Engineer: The target is a PadR family transcriptional regulator from Eubacteriales: MTYQVTAPLLDACVLGILEKEDYYGYTLTQKVQEVIDISESTLYPVLRRLQKEGELATYDSPVQGRNRRYYRITPAGKEKLKFYKKEWKSYKEGIDRLLSGKLNVEFSFSVNINNGKGAKGNE

The starting minibinder is: GRKLTEAEIQARIDEVIESKKGYLGAEGLDDLRDSLETMFADAPQNPTEAKFMSQAEEMAVAQKQIALAQ

Predicted structure:
Amino acid sequence: MTYQVTAPLLDACVLGILEKEDYYGYTLTQKVQEVIDISESTLYPVLRRLQKEGELATYDSPVQGRNRRYYRITPAGKEKLKFYKKEWKSYKEGIDRLLSGKLNVEFSFSVNINNGKGAKGNE
Amino acid sequence: GRKLTEAEIQARIDEVIESKKGYLGAEGLDDLRDSLETMFADAPQNPTEAKFMSQAEEMAVAQKQIALAQ
């Protein structure tokens, strides 16, 4: 992937997927991998961290003789997702303007691609 | 391949944990271990199960989308 996905952006993508539907860990990983080139061994620690921070909850559902751990977004996770969506909108608008070549002296903005370590930051 | 025994899974996890001891603190290593144990517990046991799990999830999502459109 030419552009790196930062830790806050990865968190936002996971929460965004779970806002629509609960997934168990294996299929959640596959959903993320449809867009982001990331390993299971990198993603599962992210799921654990979001759970410990309270943005995700888990529940177990036995299916076909196997216990499956599903991930569900929490109210705190939805709140964090709202923040991430707002931040992404500003970031995307600024980057789109630079990529389009439509630079105006009538405005300025601060592009915050990597605010130190981000919310939990690092790549 | 054959499915891994619990001992074989733990040995692989121990190997990864050992490789990270210089980079993570005790809590970080505990979290990594928990994550890897969950990953292995979630993984399909063979290629046929992997295909079934993906198809079953696709069917469940499609069924929920149909119900929401009602």
């Amino acid at each position: 992937m030419t552009y790196q996905v930062t830790a806050p952006l990865l968190d936002a993508c996971v929460l965004g997927i779970l806002e629509k539907e609960d997934y168990y860990g294996y299929t959640l990983t596959q959903k993320v991998q449809e867009v982001i080139d990331i390993s299971e061994s990198t993603l599962y620690p992210v799921l654990r961290r979001l759970q410990k921070e309270g943005e995700l909850a888990t529940y177990d559902s036995p299916v076909q003789g196997r216990n499956r751990r599903y991930y569900r977004i929490t109210p705190a996770g939805k709140e964090k997702l709202k923040f991430y969506k707002k931040e992404w909108k500003s970031y995307k608008e600024g980057i789109d303007r630079l990529l389009s070549g439509k630079l105006n002296v009538e405005f300025s903005f601060s592009v915050n691609i990597n605010n130190g370590k981000g919310a939990k930051g690092n790549e | 391949g054959r499915k891994l025994t619990e001992a074989e899974i733990q040995a692989r996890i121990d190997e990864v944990i050992e490789s990270k001891k210089g980079y993570l603190g005790a809590e970080g290593l505990d979290d990594l271990r928990d994550s890897l144990e969950t990953m292995f517990a979630d993984a399909p046991q063979n290629p046929t199960e992997a295909k079934f799990m993906s198809q079953a999830e696709e069917m469940a999502v499609a069924q929920k989308q149909i119900a929401l459109a009602q």

Analyst: Every structure and binding outcome here is a computed prediction, not a measurement.

Engineer: The first mutant puts valine in place of Asp42, in the binder's second helix. Is the prediction better, worse or a tie?

Analyst: Worse. Neither it nor the starting design, our incumbent, docks reliably, so contacts cannot say why.

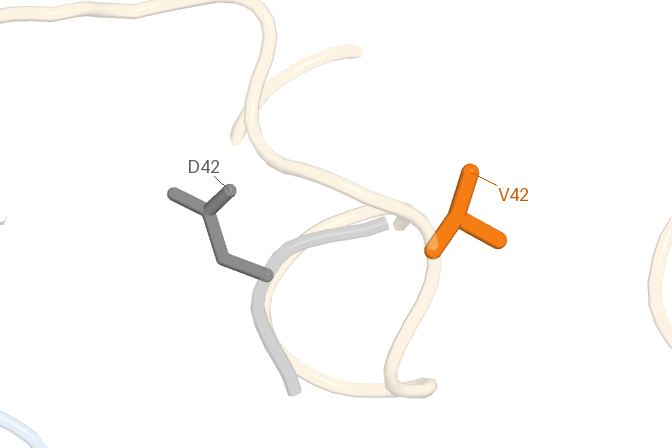
Valine (orange) in place of binder Asp42 (gray), with no target residue, otherwise blue, near enough to draw. Dashes in these pictures mark polar contacts in a single prediction; the text goes by what most predictions agree on, which may be fewer bonds.

Engineer: Is alanine in place of Val61, in the binder's third helix, predicted to bind more strongly?

Analyst: No, about equivalent. Both versions lack a dependable placement, and the incumbent stays.

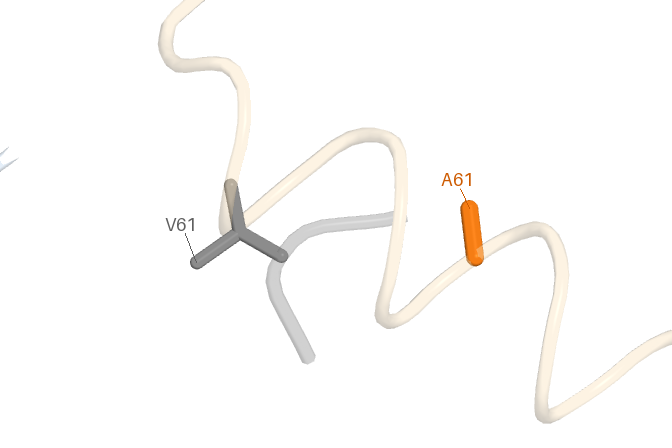
Alanine in place of binder Val61, with no target residue nearby.

Engineer: Up, down or flat: predicted binding with asparagine in place of Asp34, in the binder's second helix?

Analyst: Down. A negative charge is gone, but the docking is too uncertain to show whether that is the cause.

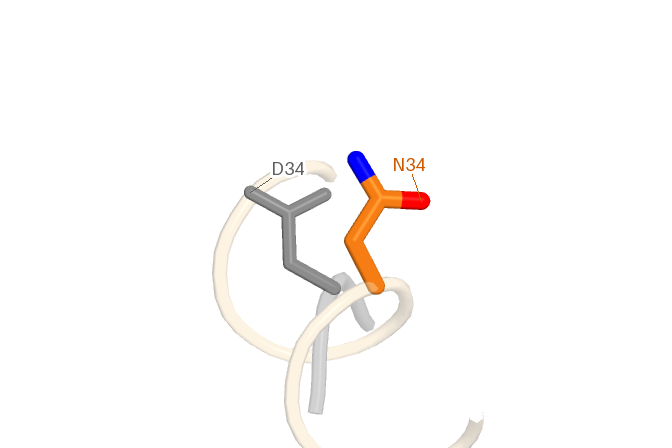
Asparagine in place of binder Asp34, with no target residue nearby.

Engineer: How does the prediction rate asparagine in place of Thr38, on the same helix?

Analyst: Worse. Again there is no trustworthy interface to interpret.

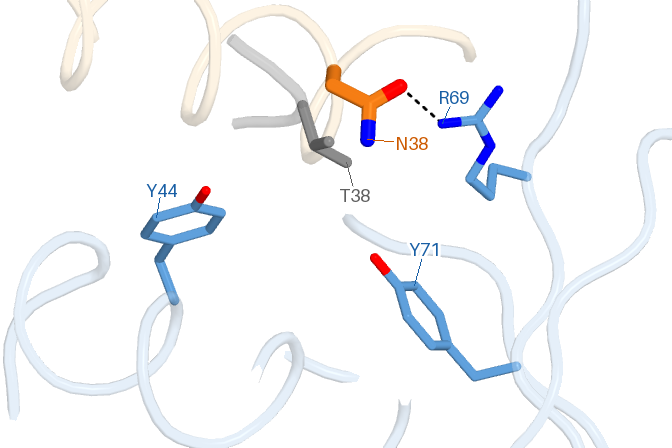
Asparagine in place of binder Thr38, with target Tyr44, Arg69 and Tyr71.

Engineer: Does leucine in place of Lys3, in the binder's opening loop, strengthen predicted binding?

Analyst: Yes, and this becomes the incumbent. The binder now takes a credible position on the target. Leu3 itself makes no lasting contact there, so any effect is presumably indirect.

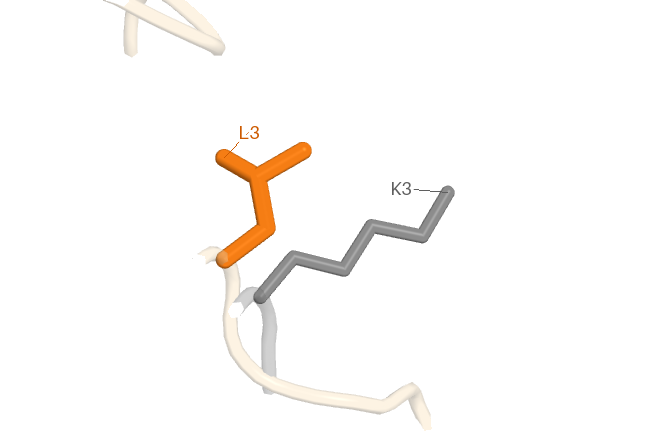
Leucine in place of binder Lys3, with no target residue nearby.

Engineer: Binder Ser35, in the second helix, rests against target Tyr44 and Pro45. Which way does predicted binding go with tyrosine in its place?

Analyst: Far down, with no reliable docking left. A bulky ring probably cannot fit where serine sits so close to the target.

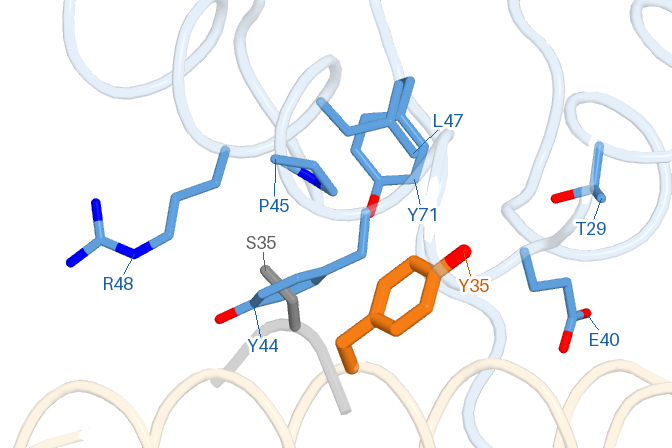
Tyrosine in place of binder Ser35, with target residues including Tyr44, Pro45 and Arg48.

Engineer: On that helix, Asp31 forms salt bridges with target Arg48 and Lys52. Is glutamine in its place predicted better, worse or tied?

Analyst: Far worse, and the placement becomes uncertain. Glutamine can form hydrogen bonds but is neutral, which suggests these two positive residues need a negative partner.

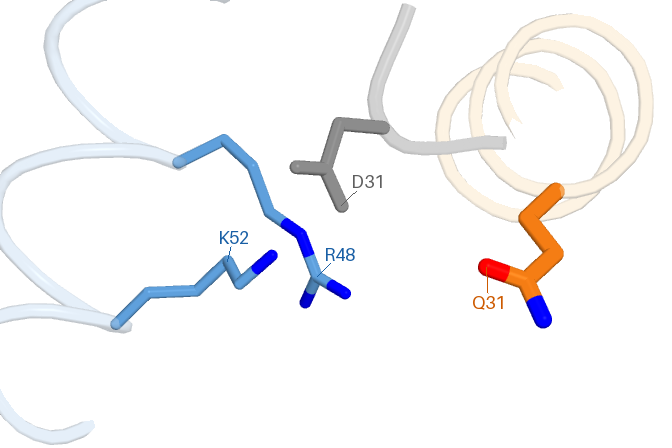
Glutamine in place of binder Asp31, with target Arg48 and Lys52.

Engineer: Binder Asp42 now lies against target Tyr24 and Tyr44, hydrogen bonding to the latter. Is histidine in its place expected to bind more strongly?

Analyst: No, far more weakly, with no convincing fit. The ring probably cannot reproduce the compact carboxylate's charge and bonding geometry.

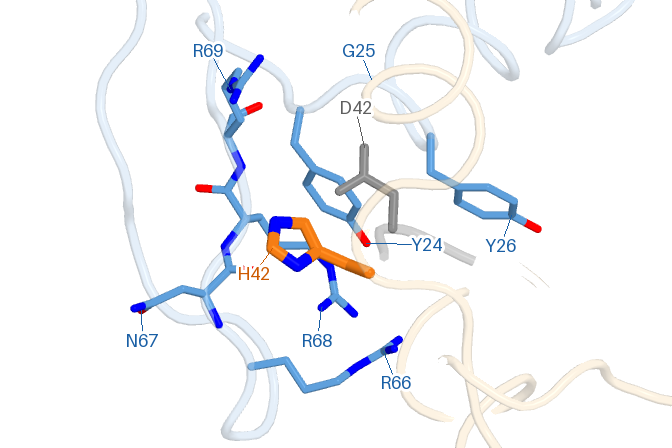
Histidine in place of binder Asp42, with target residues including Tyr24 and Arg68.

Engineer: And phenylalanine in place of Asp42, beside those same target tyrosines: is predicted binding up, down or flat?

Analyst: Sharply down, and the docking is again unreliable. Despite its aromatic neighbours, this site seems to need a small polar group.

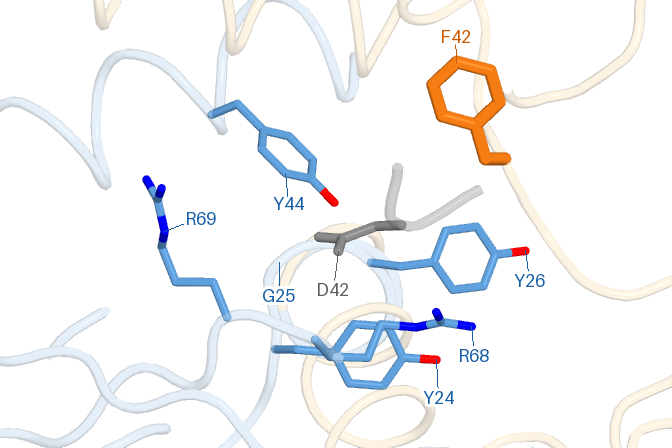
Phenylalanine in place of binder Asp42, with target residues including Tyr24, Tyr44 and Arg68.

Engineer: Met39, in the binder's second helix, nestles against target Glu40, Ser41 and Tyr44. What is the predicted verdict on phenylalanine in its place?

Analyst: Far worse, leaving no settled position. A rigid ring may fail to follow a surface that flexible methionine can.

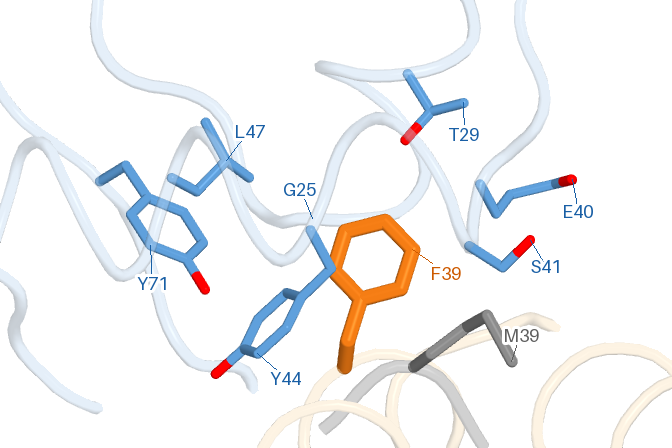
Phenylalanine in place of binder Met39, with target residues including Glu40, Ser41 and Tyr44.

Engineer: Next come glutamine in place of binder Thr38 and asparagine in place of binder Glu58. Thr38 touches target Tyr44 and hydrogen bonds to target Arg69, while Glu58, in the third helix, has no consistent contact. Is predicted binding stronger?

Analyst: Yes, far stronger, and both changes enter the incumbent. Gln38 keeps threonine's contacts and also lies against target Arg69, while Asn58 grazes target Ser41. The binder shifts: its Gln55 gains a backbone hydrogen bond to target Ser41, and its Met59 meets target Ser41 and Pro45. Binder Met39, Glu49 and Phe52 lose contact with target Ser41, Arg66 and Gln64, respectively. Glutamine's reach and the reseated third helix may both help, but neither change can be credited alone.

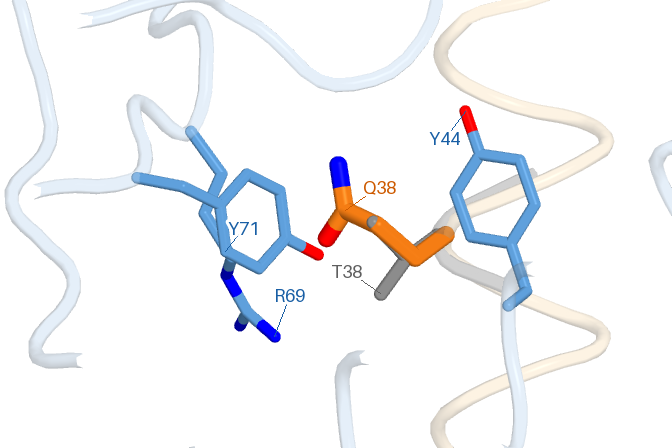
Glutamine in place of binder Thr38, with target Tyr44, Arg69 and Tyr71.

Engineer: Now take tryptophan in place of binder Met39, which touches target Glu40 and Tyr44, plus aspartate in place of Pro44, a binder loop residue resting on target Tyr26. Where does predicted binding go?

Analyst: Down. Trp39 keeps both neighbours and hydrogen bonds to target Glu40, while binder Asp44 trades the Tyr26 contact for a salt bridge with target Arg68. Binder Asp42 and Gln55 also gain hydrogen bonds. Those gains do not explain the decline; the cost may be tryptophan's bulk or the loss of proline's packing and rigidity.

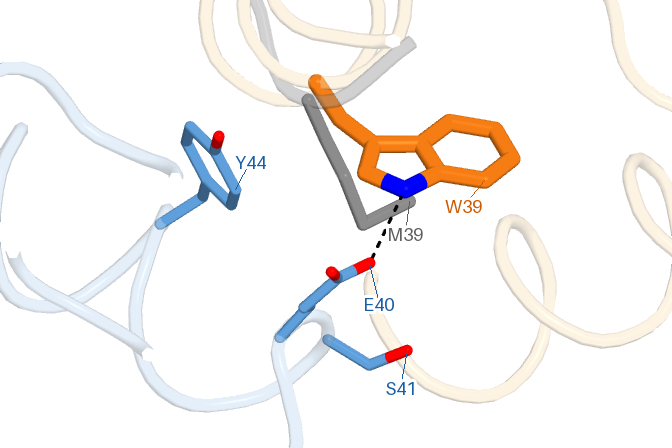
Tryptophan in place of binder Met39, with target Glu40, Ser41 and Tyr44.

Engineer: Binder Asp34 forms salt bridges with target Arg48 and Arg69, and binder Asp42 still meets target Tyr24 and Tyr44. With glutamate in place of Asp34 and phenylalanine in place of Asp42, is the prediction better, worse or tied?

Analyst: Far worse, without a dependable docking. Phenylalanine was already very damaging alone, so this says little about glutamate.

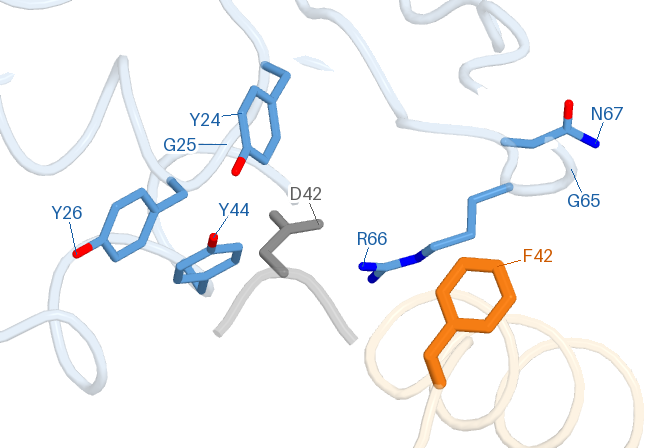
Phenylalanine in place of binder Asp42, with target residues including Tyr24, Tyr26 and Tyr44.

Engineer: Ala43, in a binder loop, has no regular target partner. Does methionine in its place give a stronger predicted binder?

Analyst: No, about equivalent, so alanine stays. Met43 hydrogen bonds to target Arg66 through its backbone, and the longer side chain appears to add little.

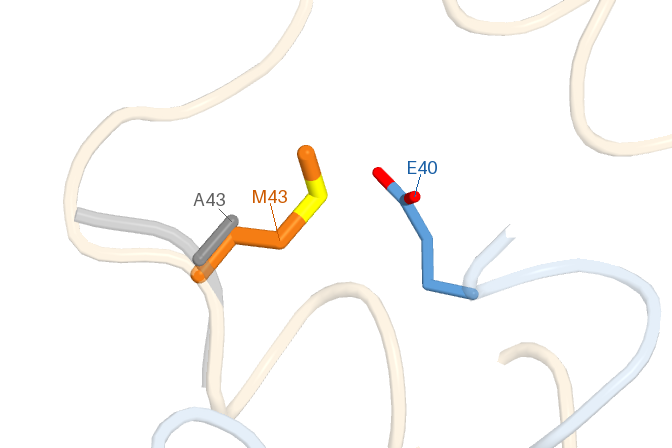
Methionine in place of binder Ala43, with target Glu40.

Engineer: Consider lysine in place of binder Ser35, which touches target Tyr44, with glycine in place of binder Asp42, the partner of target Tyr24 and Tyr44. Does predicted binding rise, fall or hold?

Analyst: It falls steeply, and no clear placement remains. Lysine may crowd a tight site, and glycine removes the carboxylate and may loosen the helix. Either or both could be responsible.

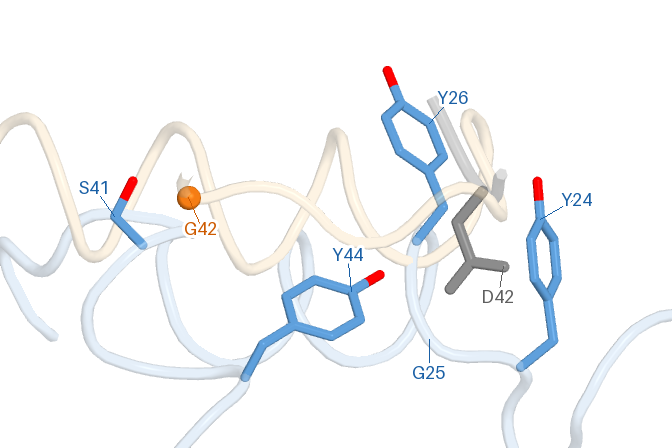
Glycine in place of binder Asp42, with target residues including Tyr24 and Tyr44.

Engineer: Gln70, at the binder's tip, only brushes target Arg49 and Glu53. How is isoleucine in its place predicted to fare?

Analyst: Far worse, with the docking now doubtful. Such light contacts do not explain so large a loss.

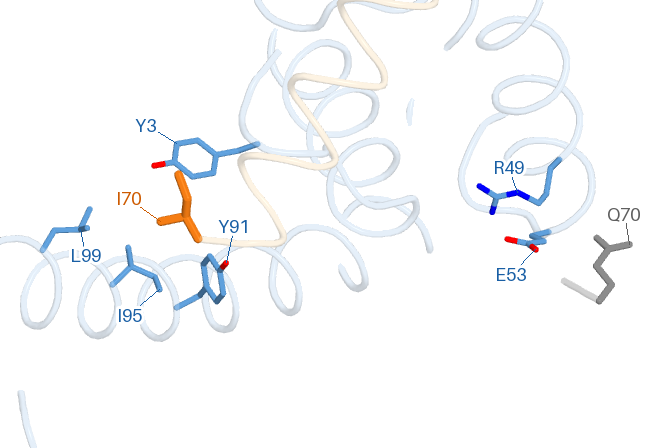
Isoleucine in place of binder Gln70, with target residues including Arg49 and Glu53.

Engineer: Gln55, in the binder's third helix, hydrogen bonds to target Glu40 and, through its backbone, to target Ser41. Is methionine in its place predicted to bind more strongly?

Analyst: Yes, and it joins the incumbent. Met55 keeps the backbone bond and loses the one to Glu40, while binder Asp42 gains a backbone hydrogen bond to target Arg68. The glutamine's amide seems dispensable, and the benefit may come from a subtle reseating.

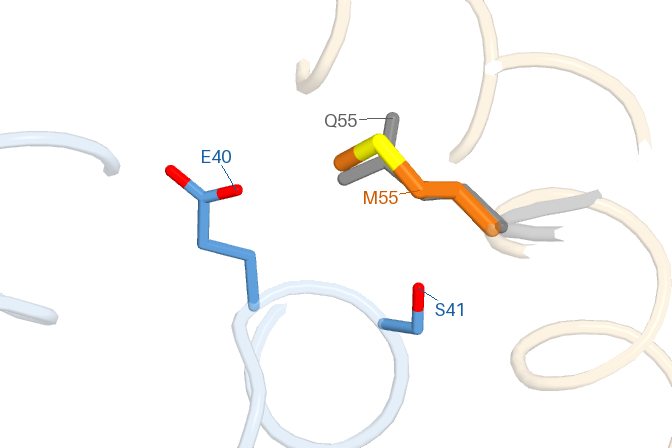
Methionine in place of binder Gln55, with target Glu40 and Ser41.

Engineer: Take threonine in place of binder Asp34, which pairs with target Arg48 and Arg69, and isoleucine in place of binder Ala43, which now grazes target Arg66. Is predicted binding up, down or flat?

Analyst: Down. Thr34 still touches Arg48 but loses both salt bridges, and Ile43 only skims target Tyr26 and Arg66. Binder Asp42 switches its backbone bond from target Arg68 to Tyr24, binder Ser35 leaves target Pro45, and binder Ile66 reaches target Val46. The lost charge is a plausible cause, consistent with the earlier asparagine at position 34, though the two changes are not separated here.

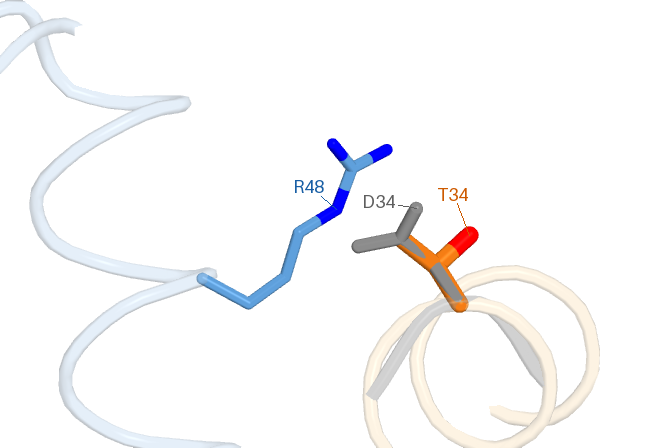
Threonine in place of binder Asp34, with target Arg48.

Engineer: Which design comes out best overall?

Analyst: The one carrying Leu3, Gln38, Met55 and Asn58, predicted to bind far better than the start and with a confidently modelled interface: GRLLTEAEIQARIDEVIESKKGYLGAEGLDDLRDSLEQMFADAPQNPTEAKFMSMAENMAVAQKQIALAQ

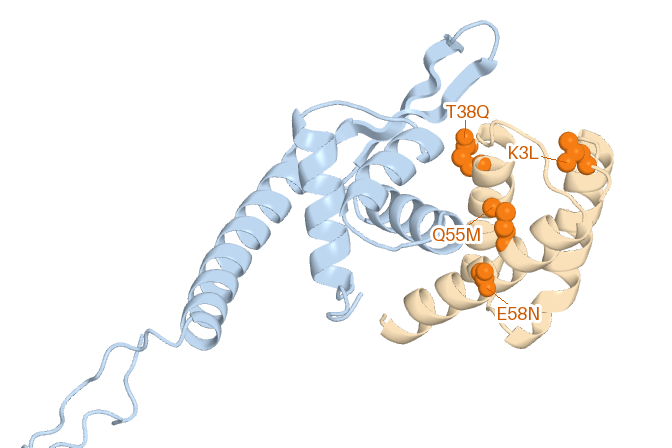
The final complex, with the target pale blue, the binder pale orange and the side chains that differ from the start as orange spheres.

Engineer: What does this target want from a binder?

Analyst: The predictions favor an acidic second helix facing the target's basic residues. Binder Glu27 pairs with target Lys52, Asp31 with target Arg48 and Lys52, and Asp34 with target Arg48 and Arg69. Binder Asp42 combines a salt bridge to target Arg68 with a hydrogen bond to target Tyr44, and every mutant replacing it fares worse.

Around target Tyr44, they favor a small serine at binder position 35, flexible methionine at 39, and glutamine at 38, whose support comes only alongside Asn58. Binder Pro44 covers target Tyr26. From the third helix, Met55 bonds to target Ser41 through its backbone, while hydrophobic Met59 and Ile66 lie against target Pro45.

They argue against neutralizing those aspartates or putting aromatic rings at binder positions 35, 39 and 42. They also favor keeping binder Leu3 and Gln70, for reasons the contacts do not reveal.